The binder covers a largely hydrophobic helix on its target, dynein light chain, along with the loop leading into that helix and parts of nearby strands. We have no binding measurements: every structure and outcome here comes from a predictive model.

Target: MSTESKILVRNVDMSEEMHHEAIECATQALEKYNIEKDIAAYIKREFDKKYGPTWHCVVGRNFGSYVTHELWTAVIVILRGNVKTKHFIYFYHDKIAILLFKSG

Starting binder: SKKARLKRNAIKFVLEFEDFMEENGYDPDNPSNKDVEKMFNKFVKKVRKEGDKDLLYLIKDAEGYAKFSAAEFFEYLILVLLQ

Folding the sequences together gives this model.
Amino acid sequence: MSTESKILVRNVDMSEEMHHEAIECATQALEKYNIEKDIAAYIKREFDKKYGPTWHCVVGRNFGSYVTHELWTAVIVILRGNVKTKHFIYFYHDKIAILLFKSG
Amino acid sequence: SKKARLKRNAIKFVLEFEDFMEENGYDPDNPSNKDVEKMFNKFVKKVRKEGDKDLLYLIKDAEGYAKFSAAEFFEYLILVLLQ
């Protein structure tokens, strides 16, 4: 349960329970890690464990040129993978953008 | 339906953009931020000039979603492909 962070959900297609787990998991990742790749890896690993593989997570501190490569990579993964509906969320945890979705 | 049309057009965009990057000497699987942004802008200019109706339909819909940039467009594609 977060007591200090501002959450802004941009788009979600998940069960309500999974939606709240994503936010809580992101809060824990942000308390533990400072580097976006480590934050993303933590969230992916926790969701793989709890809900089964294969999850993908992209984390960026601002929209813009700093995450363009990661977003394009996500596009390719989604196109090449068999993406599972009802298993994606895109939200801000303060100024940090988090995209989390399941393929396969 | 509109969702199905957008999804087909998004797939077309991605496949043609991959080819465009390869034709210009870039690896579409691992481009730098600067390179992918440059290639995106060039590709979109090409699409607007040549008038591909499917890709223009997609681009017009994306402009209604957010400001038009490479990052915002890739975010838009993710949302379209995952619907």

Each variant is compared with the working design, the best so far. Swapped residues always belong to the binder.

Binder Leu15 rests on target Leu79 in the first helix, where Glu18 and Met21 touch target Trp72 and Glu18 forms a salt bridge with target Arg80. Would one expect Leu15Tyr + Glu18Phe + Met21Asp to weaken binding?

Prediction: Yes, weaker binding is anticipated. Tyr15 and Phe18 keep the packing, but Asp21 leaves Trp72, and Arg80 loses its bridges to binder positions 18 and 29. Lost charge pairing and tryptophan cover may both matter.

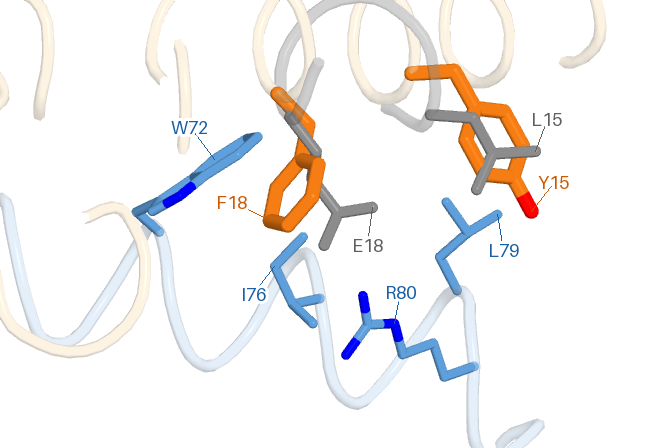
Glu18Phe and Leu15Tyr near target Trp72, Leu79 and Arg80, with old side chains gray, new ones orange and target residues blue. These views use one predicted model apiece and draw its polar contacts as dashes; some don't hold up in repeat predictions, and the text doesn't count them.

Met21 touches target Trp72. In the second helix, Asn33 hydrogen-bonds to the backbone of target Ser65, Tyr66 and His69, while Val36 meets target Thr68 and Trp72. Should Met21Leu + Asn33Ser + Val36Leu improve the binder?

Prediction: No, expect no meaningful change. Both leucines keep the packing and serine still bonds to backbone, so similar chemistry probably suffices.

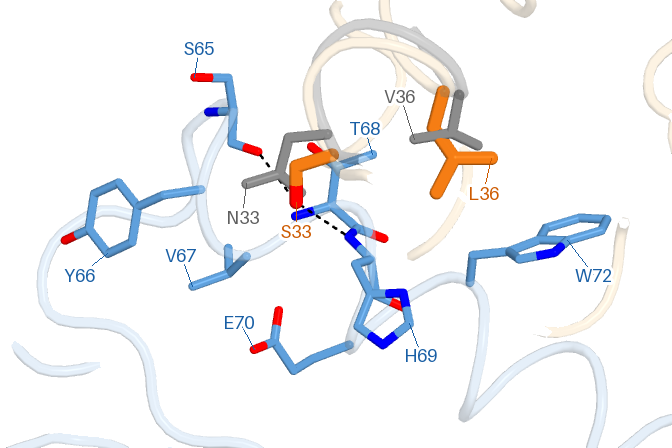
Asn33Ser and Val36Leu beside target Ser65, Thr68, His69 and Trp72.

Phe17 lies against target Trp72, Asn33 bonds to target backbone, and Leu81, in the fourth helix, touches target Ile78. Would Phe17Trp + Asn33Ser + Leu81Met be a gain or a loss?

Prediction: A loss. Ser33 now only grazes the target, Met81 reaches target Leu79, and Trp17 stays on Trp72 while binder Met21 leaves it. Since serine was tolerated before, the other swaps are likelier causes.

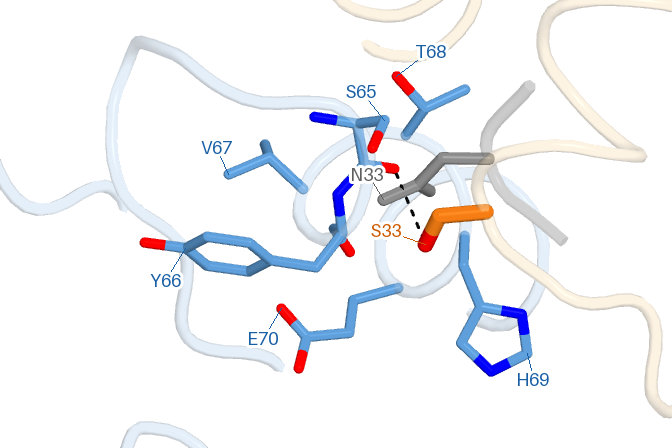
Asn33Ser beside the target stretch from Ser65 to Glu70.

Loop residue Asn30 brushes target His69, Asn33 holds target backbone, and Glu37 touches target Ser65 and hydrogen-bonds to target Thr68. Would one anticipate poorer binding from Asn30Thr + Asn33Arg + Glu37His?

Prediction: No, comparable binding is anticipated. Arg33 lies against target Tyr66 and His69, while Thr30 and His37 make no lasting contact. The lost hydrogen bonds appear dispensable or replaceable.

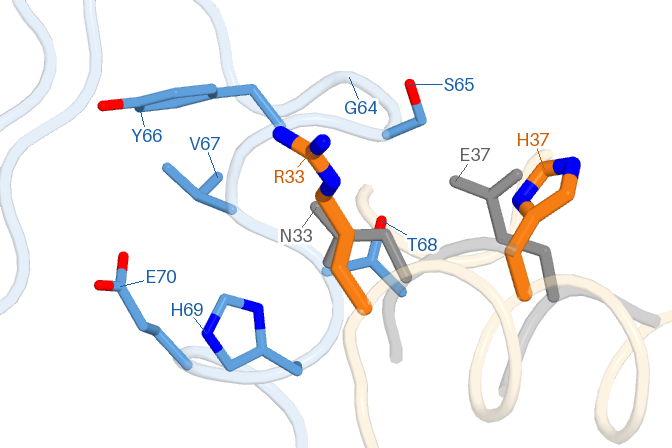
Asn33Arg and Glu37His near target Ser65, Tyr66, Thr68 and His69.

Phe74, in the fourth helix, sits against target Thr68, Leu71 and Trp72. If we introduce Phe74Glu, should we expect improvement?

Prediction: No, expect a decline. Glutamate reaches the same residues, but probably pays a price for shedding water in this greasy spot. Binder Glu18 also slips off Trp72, and binder Glu37 off Thr68.

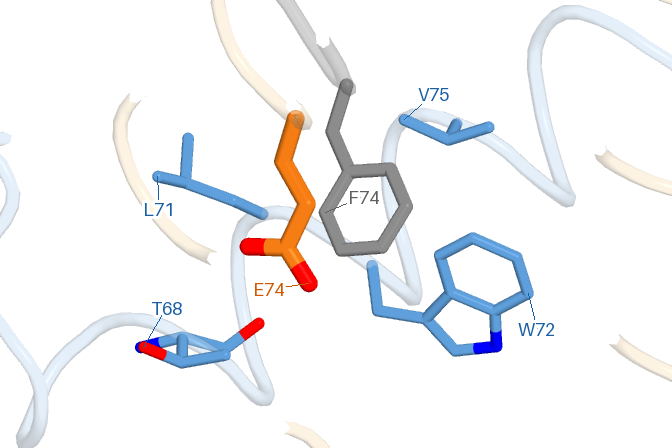
Phe74Glu among target Thr68, Leu71, Trp72 and Val75.

First-helix Val14 contacts target Trp72, Val75 and Leu79, while Asn30 skims target His69 and Asn33 bonds to target backbone. Is Val14Ile + Asn30Gln + Asn33Thr a gain or a loss?

Prediction: Neither one. Ile14 keeps valine's partners, Gln30 has no stable contact, and Thr33 retains the His69 backbone bond. The extra carbon at position 14 seems to add little.

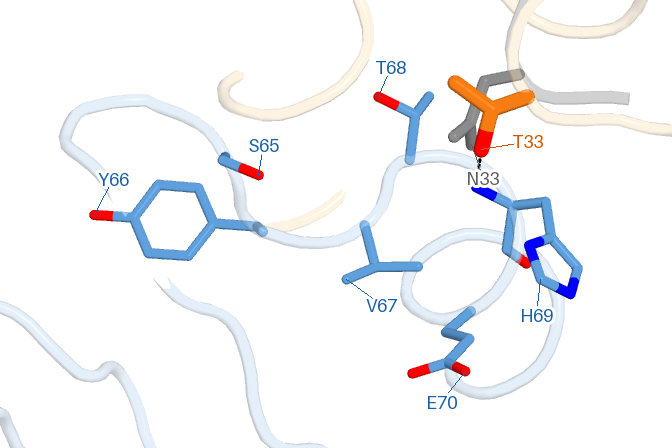
Asn33Thr alongside target Ser65, Tyr66 and His69.

Asn30 makes only glancing contact with target His69. Would Asn30Thr alone be expected to bind less well?

Prediction: No, binding should be comparable. Threonine is just as peripheral, which probably explains the indifference.

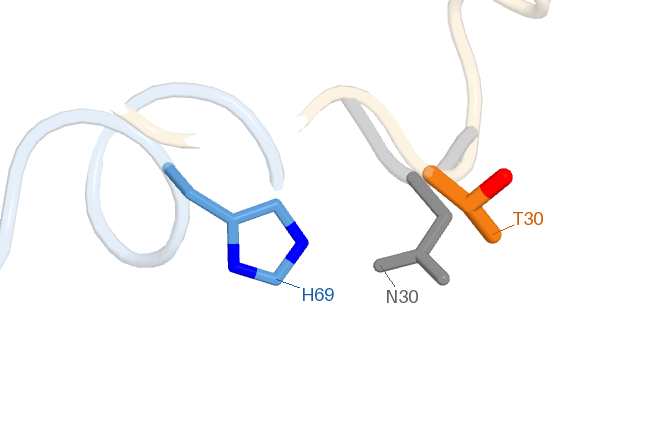
Asn30Thr near target His69.

Along the second helix, Asn33 bonds to target backbone, Val36 touches target Thr68 and Trp72, and Glu37 meets target Ser65 and Thr68. Should Asn33Ser + Val36Leu + Glu37Asp help?

Prediction: No, expect little change. Ser33 bonds to the backbone of Ser65 and target His69, Leu36 adds His69, and the shorter Asp37 scarcely reaches the target. This polar edge again looks forgiving.

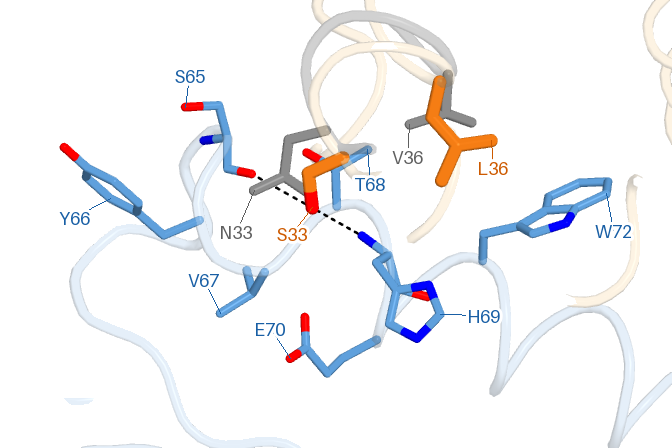
Asn33Ser and Val36Leu near target Ser65, Thr68, His69 and Trp72.

Glu72, in the fourth helix, has no consistent target partner. Would Glu72Leu be a gain or a loss?

Prediction: Neither. Leucine finds target Phe63, but binder Ile78 loses target Leu71, so the changes may cancel.

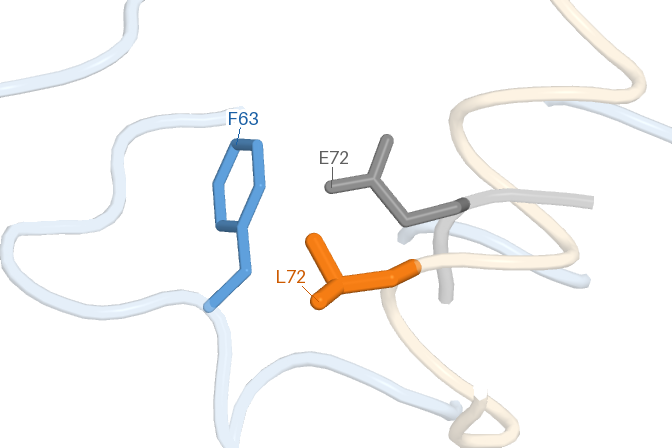
Glu72Leu beside target Phe63.

Nearby Ala70 only skirts target Thr68. Would one anticipate weaker binding with Ala70Gly?

Prediction: No, similar binding is anticipated. Glycine stays marginal, and although contacts shift elsewhere, the missing methyl group apparently contributes little.

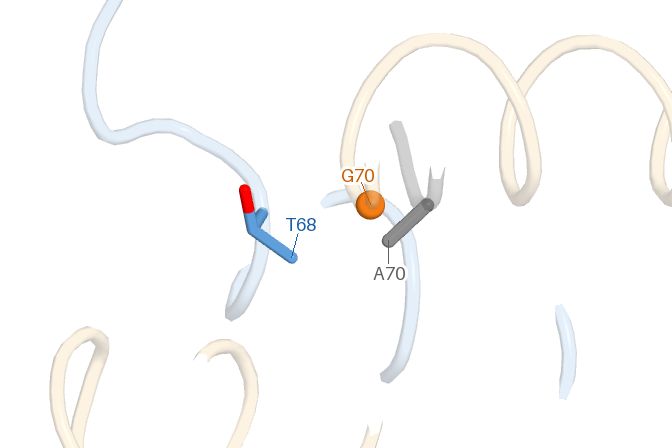
Ala70Gly next to target Thr68.

Val14 touches target Trp72, Val75 and Leu79, Asn30 brushes target His69, and fourth-helix Glu75 lies against target Phe63 and Tyr90. If we introduce Val14Ala + Asn30Leu + Glu75Leu, should the binder improve?

Prediction: Yes, a large improvement is expected, and this becomes the working design. Ala14 gives up Val75, Leu30 has no steady partner, and Leu75 keeps both aromatic neighbors. Replacing a charge with hydrocarbon beside those rings is a plausible reason, and alanine may allow a closer fit, but no swap is isolated.

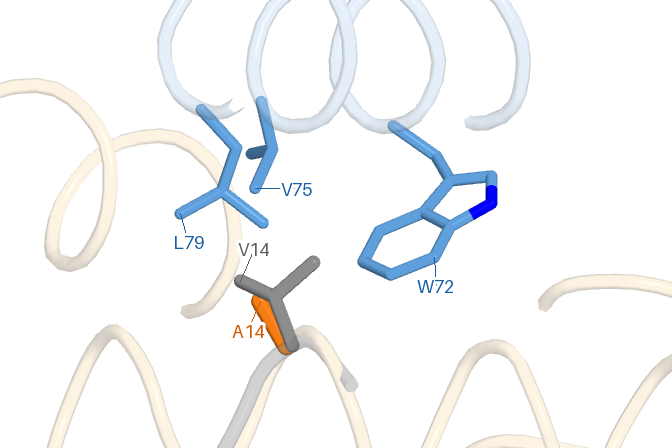
Val14Ala facing target Trp72, Val75 and Leu79.

Loop residue Tyr26 lightly touches target His69. Is Tyr26Phe a gain or a loss?

Prediction: Neither one. Phenylalanine makes no lasting contact, suggesting that the hydroxyl matters little.

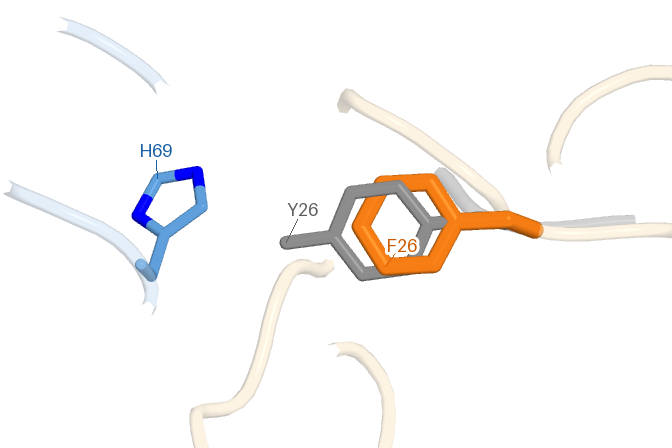
Tyr26Phe near target His69.

Leu82, at the end of the fourth helix, nestles against target Ile78, Val83 and Phe88. Would one expect Leu82Met to bind less well?

Prediction: No, one would anticipate better binding, and Met82 joins the working design. It keeps the same partners, while binder Ile78 gains Phe88. The flexible, unbranched side chain may let this hydrophobic cluster settle more snugly.

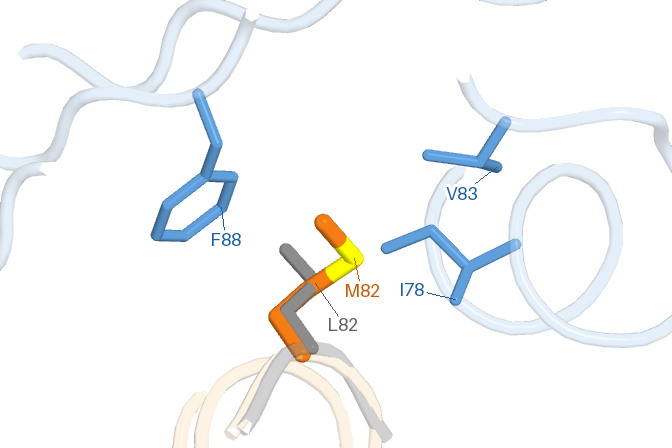
Leu82Met among target Ile78, Val83 and Phe88.

Leu15 touches target Leu79, Val36 now meets target Thr68 and His69, and Phe74 covers target Thr68, Leu71 and Trp72. Should Leu15Ile + Val36Phe + Phe74Leu improve matters?

Prediction: No, expect a decline. Ile15 loses contact, Phe36 adds Trp72, and Leu74 keeps its partners. Binder Asn33 and Glu37 also lose hydrogen bonds. All three swaps stay hydrophobic, so shape is the likely problem.

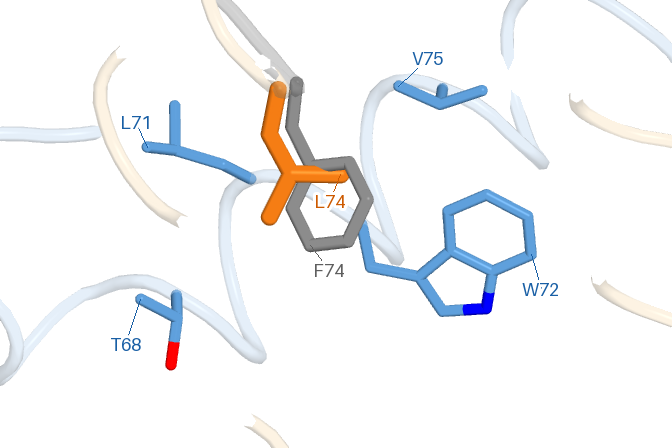
Phe74Leu against target Thr68, Leu71, Trp72 and Val75.

Leu81 rests on target Ile78. Would Leu81Tyr be a gain or a loss?

Prediction: A loss. Tyrosine keeps Ile78 and adds target Leu79, so the contacts do not explain it. Met81 also reached Leu79 in a variant predicted to be weaker, hinting that longer side chains fit poorly.

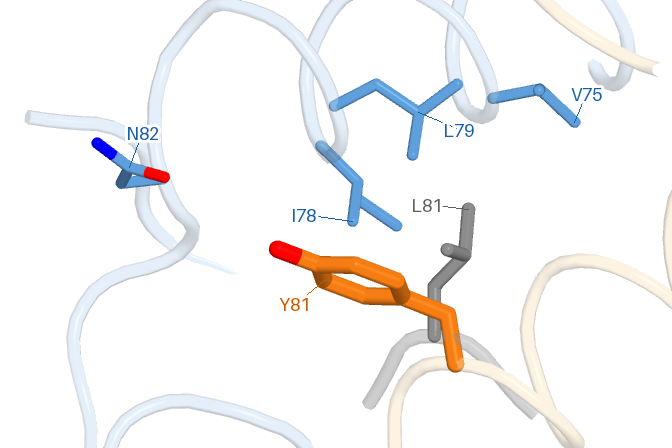
Leu81Tyr near target Val75, Ile78, Leu79 and Asn82.

Ala14 and Met21 both touch target Trp72, and Glu72 now grazes target Asn62. Would one anticipate weaker binding from Ala14Gly + Met21Phe + Glu72Asp?

Prediction: Yes, weaker binding is anticipated. Gly14 hardly reaches the target, Phe21 and Asp72 have no stable contact, and binder Leu15 leaves target Leu79. The first helix probably loses its grip, and glycine may destabilize it.

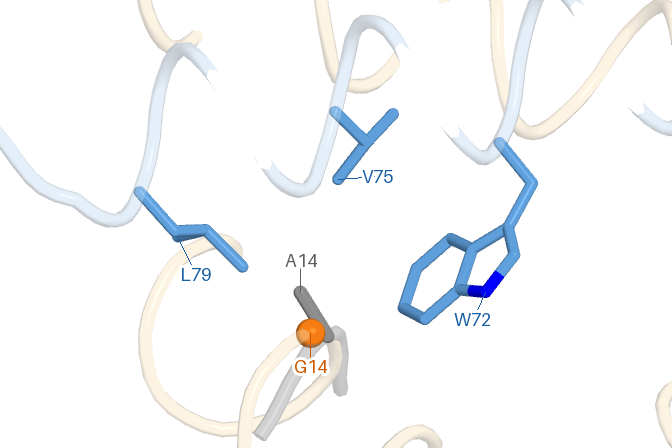
Ala14Gly opposite target Trp72, Val75 and Leu79.

Ala14 touches target Trp72, Glu72 skims target Asn62, and Met82 meets target Ile78, Val83 and Phe88. Should we expect Ala14Val + Glu72Tyr + Met82Leu to improve the binder?

Prediction: No, expect a decline. Val14 regains target Val75 and Leu79, and Tyr72 bonds to the Asn62 backbone, but binder Ile78 loses Phe88. Undoing the favorable methionine swap probably contributes.

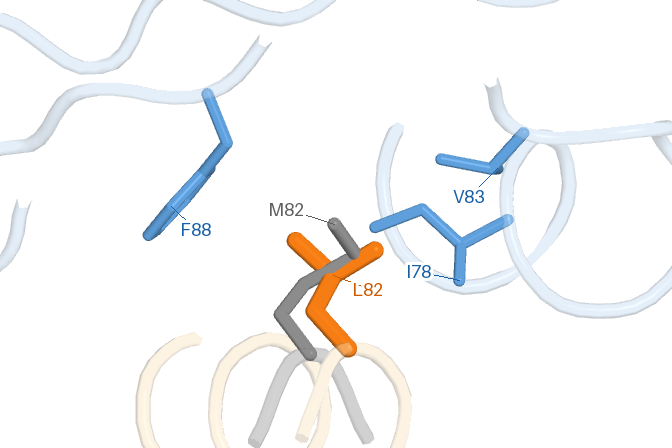
Met82Leu beside target Ile78, Val83 and Phe88.

The best design overall carries Val14Ala + Asn30Leu + Glu75Leu + Leu82Met. It is predicted to bind far better than the starting binder, with a confidently modelled interface.

Final binder: SKKARLKRNAIKFALEFEDFMEENGYDPDLPSNKDVEKMFNKFVKKVRKEGDKDLLYLIKDAEGYAKFSAAEFFLYLILVLMQ

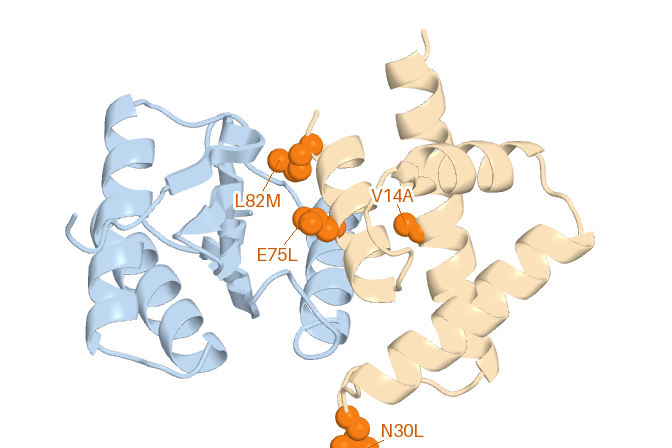
The final complex, with the target pale blue, the binder pale orange and side chains that differ from the start as orange spheres.

The predictions favor close hydrophobic cover of the target's helix and strands. Binder Ala14, Phe17, Met21 and Phe74 surround target Trp72, while binder Ile11 and Leu15 cover target Leu79, and binder Glu18 pairs with target Arg80. In the binder's fourth helix, Ile78 and Leu79 pack against the strands, and the models prefer an aromatic ring at 74, leucine at 81 and flexible methionine at 82. Leucine at 75, facing target Phe63 and Tyr90, and alanine at 14 are favored only as part of a combined change.

Binder positions 30, 33 and 37 accept varied side chains. The predictions argue against a charge at 74 or tyrosine at 81 and, less directly, against glycine at 14 or swaps that pull position 21 away from target Trp72.